Biochemist: The target is a bacterial acetyl-CoA carboxylase biotin carboxyl carrier protein subunit: MPEEIKAHITGVVFEIAATPGARVAAGDPVIVLESMKMEIPVEAPRDGAVKEILVREGQTVQEGDVVALLE

The starting antibody Fv is: VH: QVQLVQSGAEVKKPGSSVKVSCKASGGSLSRSDIIWVRQAPGQGLEWMGRIMPLLDMTNYAQKFQGRVTITADKSTTTAYMELSSLRSEDTAVYYCARVVFRNGASTIEDWGQGTLVTVSS VL: DIQMTQSPSTLSASVGDRVTITCRASQSVRDRLAWYQQKPGKAPKLLIYKASILQSGVPSRFSGSGSGTEFTLTISSLQPDDFATYYCQQYRRMTFTFGQGTKLEIK

Backbone model:
Amino acid sequence: MPEEIKAHITGVVFEIAATPGARVAAGDPVIVLESMKMEIPVEAPRDGAVKEILVREGQTVQEGDVVALLE
Amino acid sequence: QVQLVQSGAEVKKPGSSVKVSCKASGGSLSRSDIIWVRQAPGQGLEWMGRIMPLLDMTNYAQKFQGRVTITADKSTTTAYMELSSLRSEDTAVYYCARVVFRNGASTIEDWGQGTLVTVSS
Amino acid sequence: DIQMTQSPSTLSASVGDRVTITCRASQSVRDRLAWYQQKPGKAPKLLIYKASILQSGVPSRFSGSGSGTEFTLTISSLQPDDFATYYCQQYRRMTFTFGQGTKLEIK
């Protein structure tokens, strides 16, 4: 059952750091947000594979938005 | 504009730990990423890890995962790097540095003066 | 982690020469690539960011090019002040890995 990865802060998607099918470890950035003049990672909550990326570079997200799915 | 002042040189025995401090003056840590970079004698720059003090988030280079701990104390505007299980190849100058996100790039703008850590054989 | 490999390790050149240093990444870093100059006993100085954008105050004889996995730093006419070690550094995915450095020696 895929786990939802959510933005923990409002910001603009600066970088998609992992693509669908990529293996990630807990703590690896999946999406990088620009907020407060900083790069802020949205991290994988556990080891796994990225199932889907739900956002695009330049897209604004709100805190709590689902940005990716982890298998 | 921001000045990073590090703790003094240390001599350590193999198997011990070292904790280097990095105090920011003329600014705050709350909107700065602090990274730690080392340079062994005659060698290149080697990134060790990063802390975002505002969010208390850390990320470590894979080589140092499990041996390095980076922390920050926002009340004293000081970051710390602790390296455990020291070996002779850990002899290096250890730098803290401030990373700023500007114009779509993360650039290293301010460097501490460096802290020499010597691990005796 | 993304590995960065520079070549050459050491480069000897004369004042006025055009020199080129190359940097290769183990996986794409897109344009998230910076170049630094370090002189003995000093902190590194930023020259280029986003692979090709010249930092303010850096002489126009410095230029950068490339994207993805292969990058170059070029000094069009070497000056005595350019004796230093040069590093590429990637900043993709919240990591900051450096190449091993290129020592530029003036003949």

Structural biologist: Every structure and binding outcome here is computed, not measured.

Biochemist: Numbering each chain sequentially, with H: for heavy, L: for light and no prefix for the target, what does H:L54Y do?

Structural biologist: H:Leu54, in CDR-H2, rests against Met36. Tyrosine is predicted to diminish binding. The complex cannot be modelled reliably, so I can only suspect that the ring is too bulky.

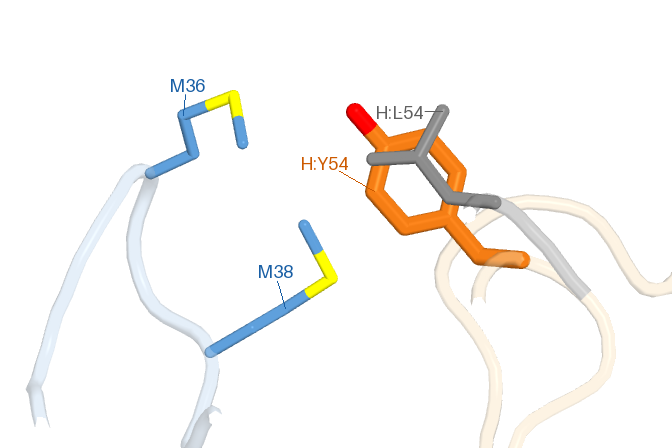
H:L54Y beside Met36 and Met38, with the old side chain gray, the new one orange and target residues blue. Here and below, any dashes link polar atoms that lie close in one sampled model; the text goes by what most predictions agree on, which may be fewer bonds.

Biochemist: What about H:F101P in CDR-H3?

Structural biologist: H:Phe101 lies against Phe14, Glu34, Lys37, Met38 and Glu39. This candidate scores below the baseline. No trustworthy pose emerges, but proline may give up packing while constraining the loop's backbone.

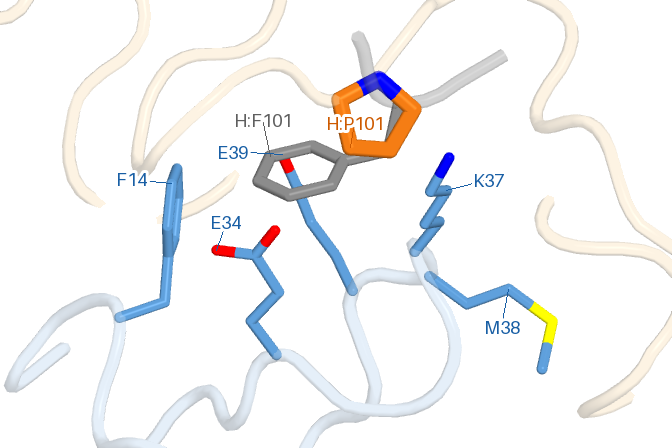
H:F101P with Phe14, Glu34, Lys37, Met38 and Glu39.

Biochemist: And H:F101L?

Structural biologist: It replaces the same ring, between Phe14 and the stretch from Glu34 to Glu39. Leucine is predicted to boost binding and joins the baseline. It keeps those neighbours and adds a backbone-to-backbone hydrogen bond with Lys37, perhaps because a smaller side chain lets the loop settle closer. H:Arg50 gains a salt bridge to Glu39 and L:Arg32 a hydrogen bond to the Phe14 backbone, though H:Met52 leaves Ile40 and Pro41, and H:Arg102 nears the similarly charged Lys37.

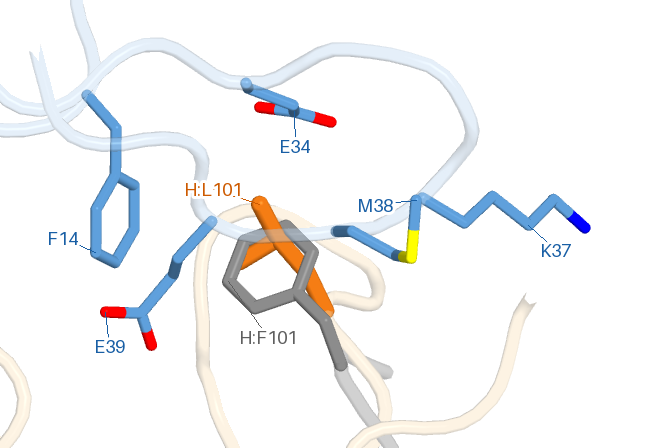
H:F101L with Phe14, Glu34, Lys37, Met38 and Glu39.

Biochemist: How does L:Y91Q fare?

Structural biologist: L:Tyr91, in CDR-L3, only grazes Phe14. The candidate scores far above the baseline and replaces it. Glutamine merely brushes Glu15 and Glu39, so the benefit is probably indirect. Removing the ring may let neighbours shift: L:Arg32 gains a salt bridge to Glu15, and H:Met52 returns to Ile40 and Pro41. The new H:Arg50 bridge and the bond to the Phe14 backbone disappear.

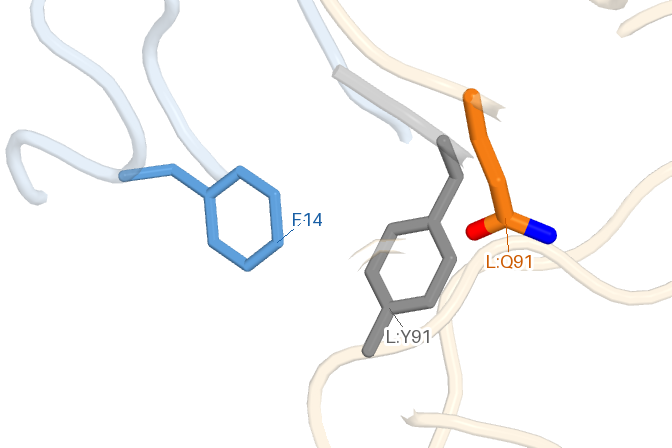
L:Y91Q beside Phe14.

Biochemist: What happens with H:L101Y?

Structural biologist: H:Leu101 fills the site around Phe14 and Glu39 and bonds to the Lys37 backbone. The mutation is predicted to diminish binding. Tyrosine touches the same residues and hydrogen-bonds to Glu34, but the Lys37 bond is gone. Both aromatics lack that bond, which suggests leucine's size suits the site.

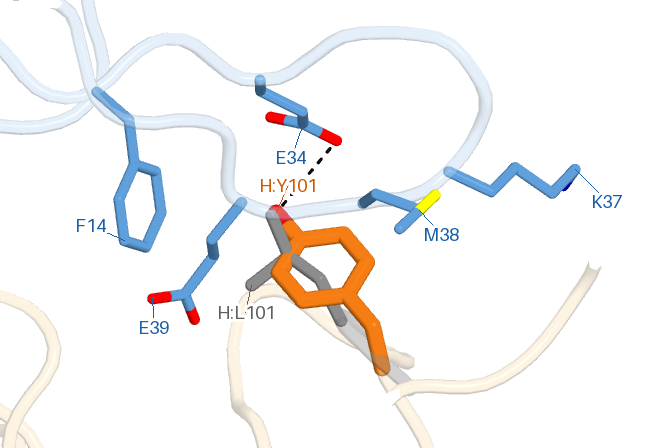
H:L101Y with Phe14, Glu34, Lys37, Met38 and Glu39.

Biochemist: What of L:R32N in CDR-L1?

Structural biologist: L:Arg32 leans on Phe14 and forms salt bridges with Glu15 and Glu39. Asparagine scores far below the baseline. It makes no lasting contact, and the H:Leu101 bond to Lys37 is also lost. A short, neutral side chain presumably cannot span these acids or complement their charge.

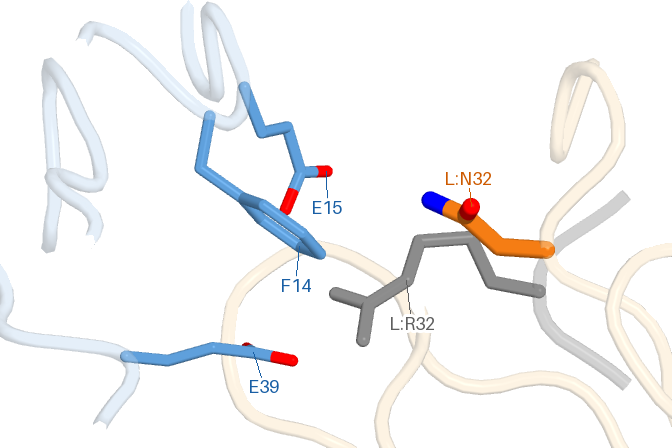
L:R32N with Phe14, Glu15 and Glu39.

Biochemist: And L:R92Q?

Structural biologist: L:Arg92, in CDR-L3, lies along Glu15, pairs with its charge and hydrogen-bonds to the Ile16 backbone. Here the mutation is predicted to diminish binding. Glutamine hardly reaches Glu15, and H:Leu101 again loses its Lys37 bond. The cost could arise locally or from that wider shift.

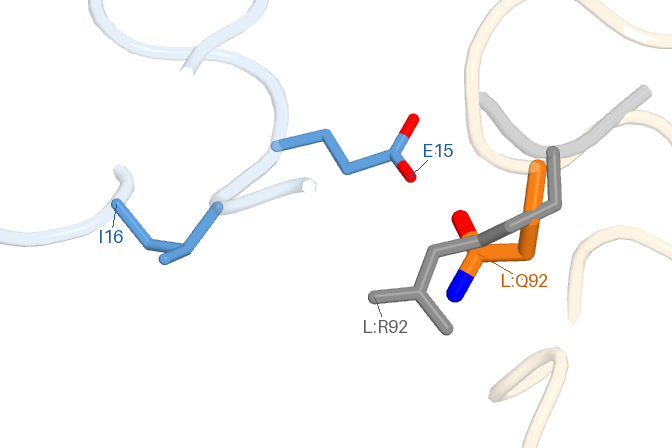
L:R92Q with Glu15 and Ile16.

Biochemist: Where does H:G104M land?

Structural biologist: H:Gly104, in CDR-H3, makes only glancing contact with Phe14. Methionine is predicted to diminish binding sharply. It packs against Phe14 and Glu34, and H:Arg50 regains Glu39, yet the Lys37 backbone bond breaks. The loop may need glycine's small size or flexibility more than extra contact.

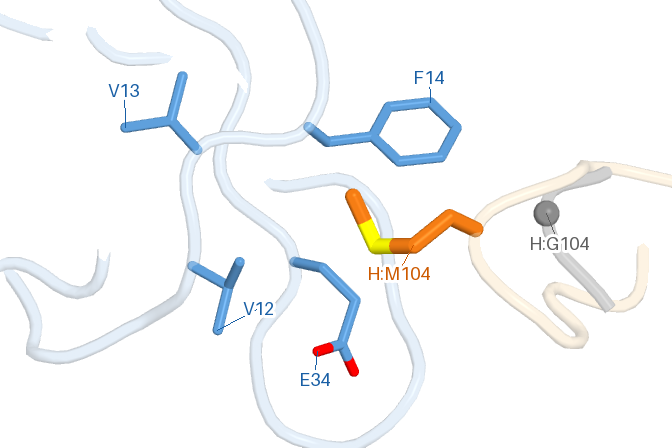
H:G104M with Val12, Val13, Phe14 and Glu34.

Biochemist: How about H:L54I?

Structural biologist: H:Leu54 still sits against Met36. The candidate scores about level with the baseline, which stays as it is. Isoleucine keeps the contact, so an aliphatic side chain of similar size seems to serve equally well.

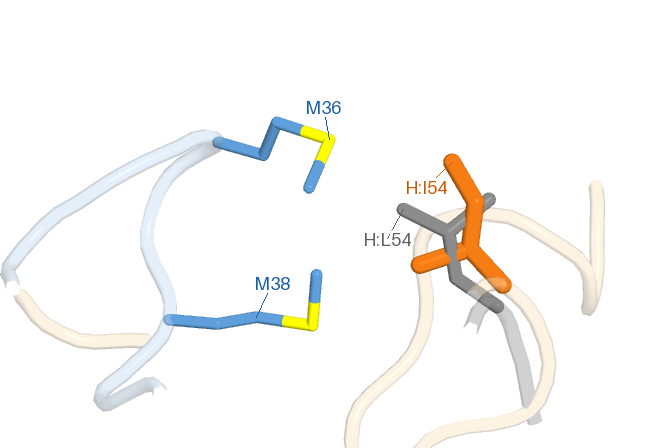
H:L54I beside Met36 and Met38.

Biochemist: What does L:M94P do?

Structural biologist: L:Met94 reaches from CDR-L3 to Pro29, Val32, Glu39 and Pro41. Proline falls far below the baseline in score. With no dependable pose, the reason is uncertain, but it probably cannot cover this largely hydrophobic patch and may distort the loop.

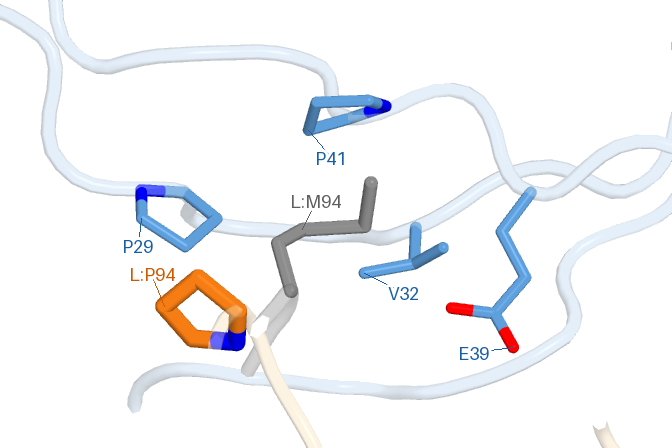
L:M94P with Pro29, Val32, Glu39 and Pro41.

Biochemist: And H:L55A?

Structural biologist: H:Leu55, in CDR-H2, nestles against Ile40. This mutation is predicted to diminish binding greatly. Alanine scarcely meets Ile40, H:Met52 loses hold of it too, and L:Arg92 releases the Ile16 backbone. Leucine likely supports a small hydrophobic cluster that a methyl group cannot maintain.

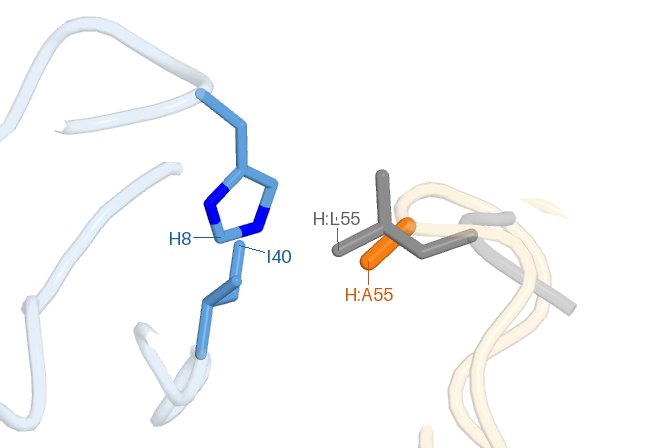
H:L55A with His8 and Ile40.

Biochemist: What about nearby H:M52L?

Structural biologist: H:Met52 touches Met38, Ile40 and Pro41. Leucine scores above the baseline and is carried forward. It keeps Met38 and Ile40 but drops Pro41, and the L:Arg92 bond to Ile16 goes. The contacts don't explain the gain, though a less flexible side chain may cost less to fix in place.

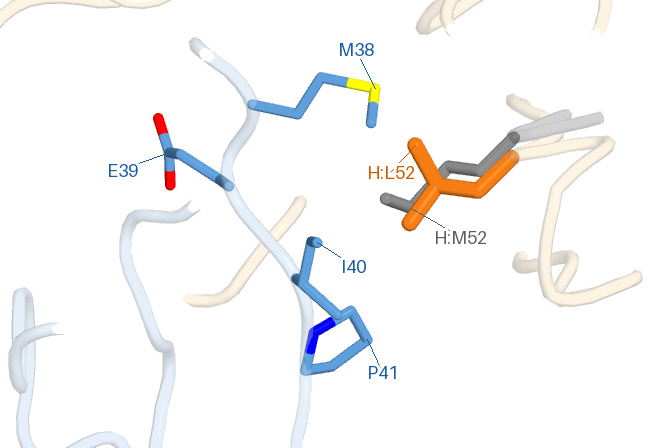
H:M52L with Met38, Glu39, Ile40 and Pro41.

Biochemist: How does L:R92S compare?

Structural biologist: In this baseline, L:Arg92 retains its packing and salt bridge with Glu15. Serine is predicted to leave binding about unchanged and is not adopted. It only skims Glu15, so that bridge looks dispensable here. Unlike the glutamine candidate, it spares the Lys37 bond, and there is no Ile16 bond to lose, either of which might account for the difference.

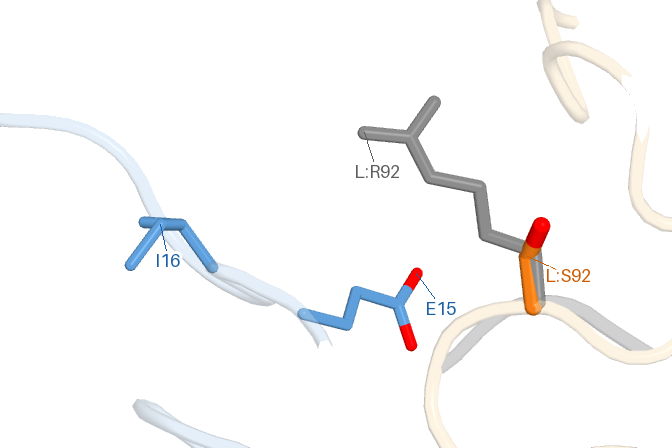
L:R92S with Glu15 and Ile16.

Biochemist: What happens with H:S106F?

Structural biologist: H:Ser106, in CDR-H3, hydrogen-bonds to Glu39. Phenylalanine scores far below the baseline. The model offers no convincing arrangement, but the ring cannot make that bond and plausibly crowds the acid.

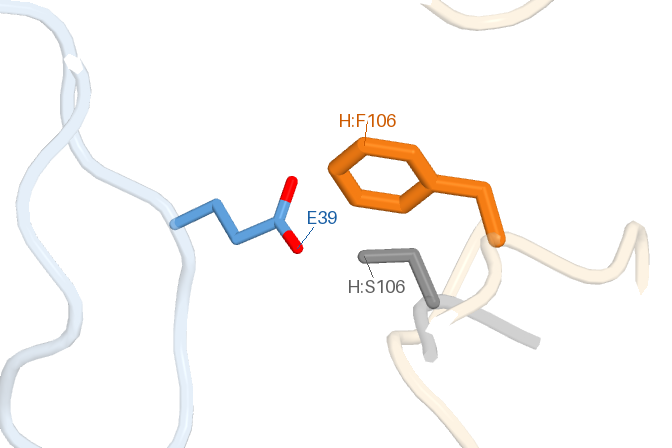
H:S106F beside Glu39.

Biochemist: And L:R32T?

Structural biologist: L:Arg32 still contacts Phe14 and bridges Glu15 and Glu39. Threonine is predicted to diminish binding. It has no stable contact, and although L:Gln91 gains a hydrogen bond to Glu39, H:Val100 loses Lys37, H:Leu101 loses Glu39 and L:Arg93 loses its bond to the Ala17 backbone. As with asparagine, the missing reach and charge are the likely cause.

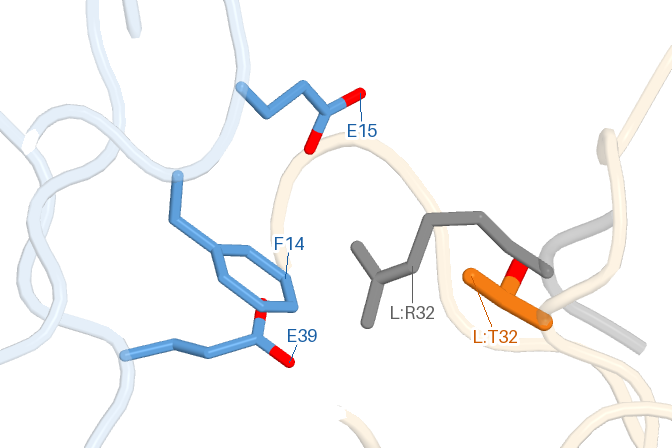
L:R32T with Phe14, Glu15 and Glu39.

Biochemist: Which design comes out best overall?

Structural biologist: H:F101L + L:Y91Q + H:M52L, which scores far above the start and has a confidently modelled interface: VH: QVQLVQSGAEVKKPGSSVKVSCKASGGSLSRSDIIWVRQAPGQGLEWMGRILPLLDMTNYAQKFQGRVTITADKSTTTAYMELSSLRSEDTAVYYCARVVLRNGASTIEDWGQGTLVTVSS VL: DIQMTQSPSTLSASVGDRVTITCRASQSVRDRLAWYQQKPGKAPKLLIYKASILQSGVPSRFSGSGSGTEFTLTISSLQPDDFATYYCQQQRRMTFTFGQGTKLEIK

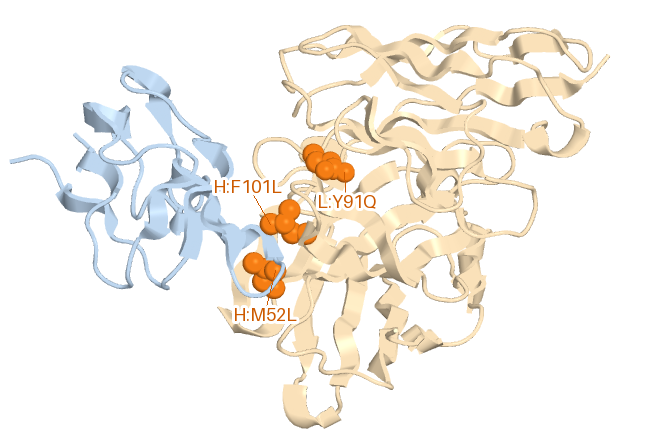
The final complex, with the target pale blue, the binder pale orange and side chains that differ from the start as orange spheres.

Biochemist: So what does this target want from a binder?

Structural biologist: The predictions favor a long, positive side chain at L:32, with arginine lying on Phe14 and pairing with Glu15 and Glu39. Glu39 also seems to want a small hydrogen-bond donor, H:Ser106. Beside Phe14 and Lys37, they prefer leucine at H:101 to either aromatic, with glycine kept at H:104. At L:91, glutamine is strongly favored over tyrosine despite making little contact.

Around Met36, Met38 and Ile40, they favor medium aliphatic side chains: leucine at H:52 and H:55, and leucine or isoleucine at H:54. L:Met94 covers Val32 and Pro41. The L:Arg30 bridge to Glu57, the L:Arg93 bond to Ala17 and the H:Met57 packing against Pro41 and Glu43 persist but are untested, while L:92 accepts serine as well as arginine.

The predictions argue against proline at H:101 or L:94, added bulk at H:54, H:104 or H:106, shortening L:Arg32 or H:Leu55, and glutamine at L:92. Extra contacts appear to count for little when they disturb the fit of CDR-H3 against Lys37.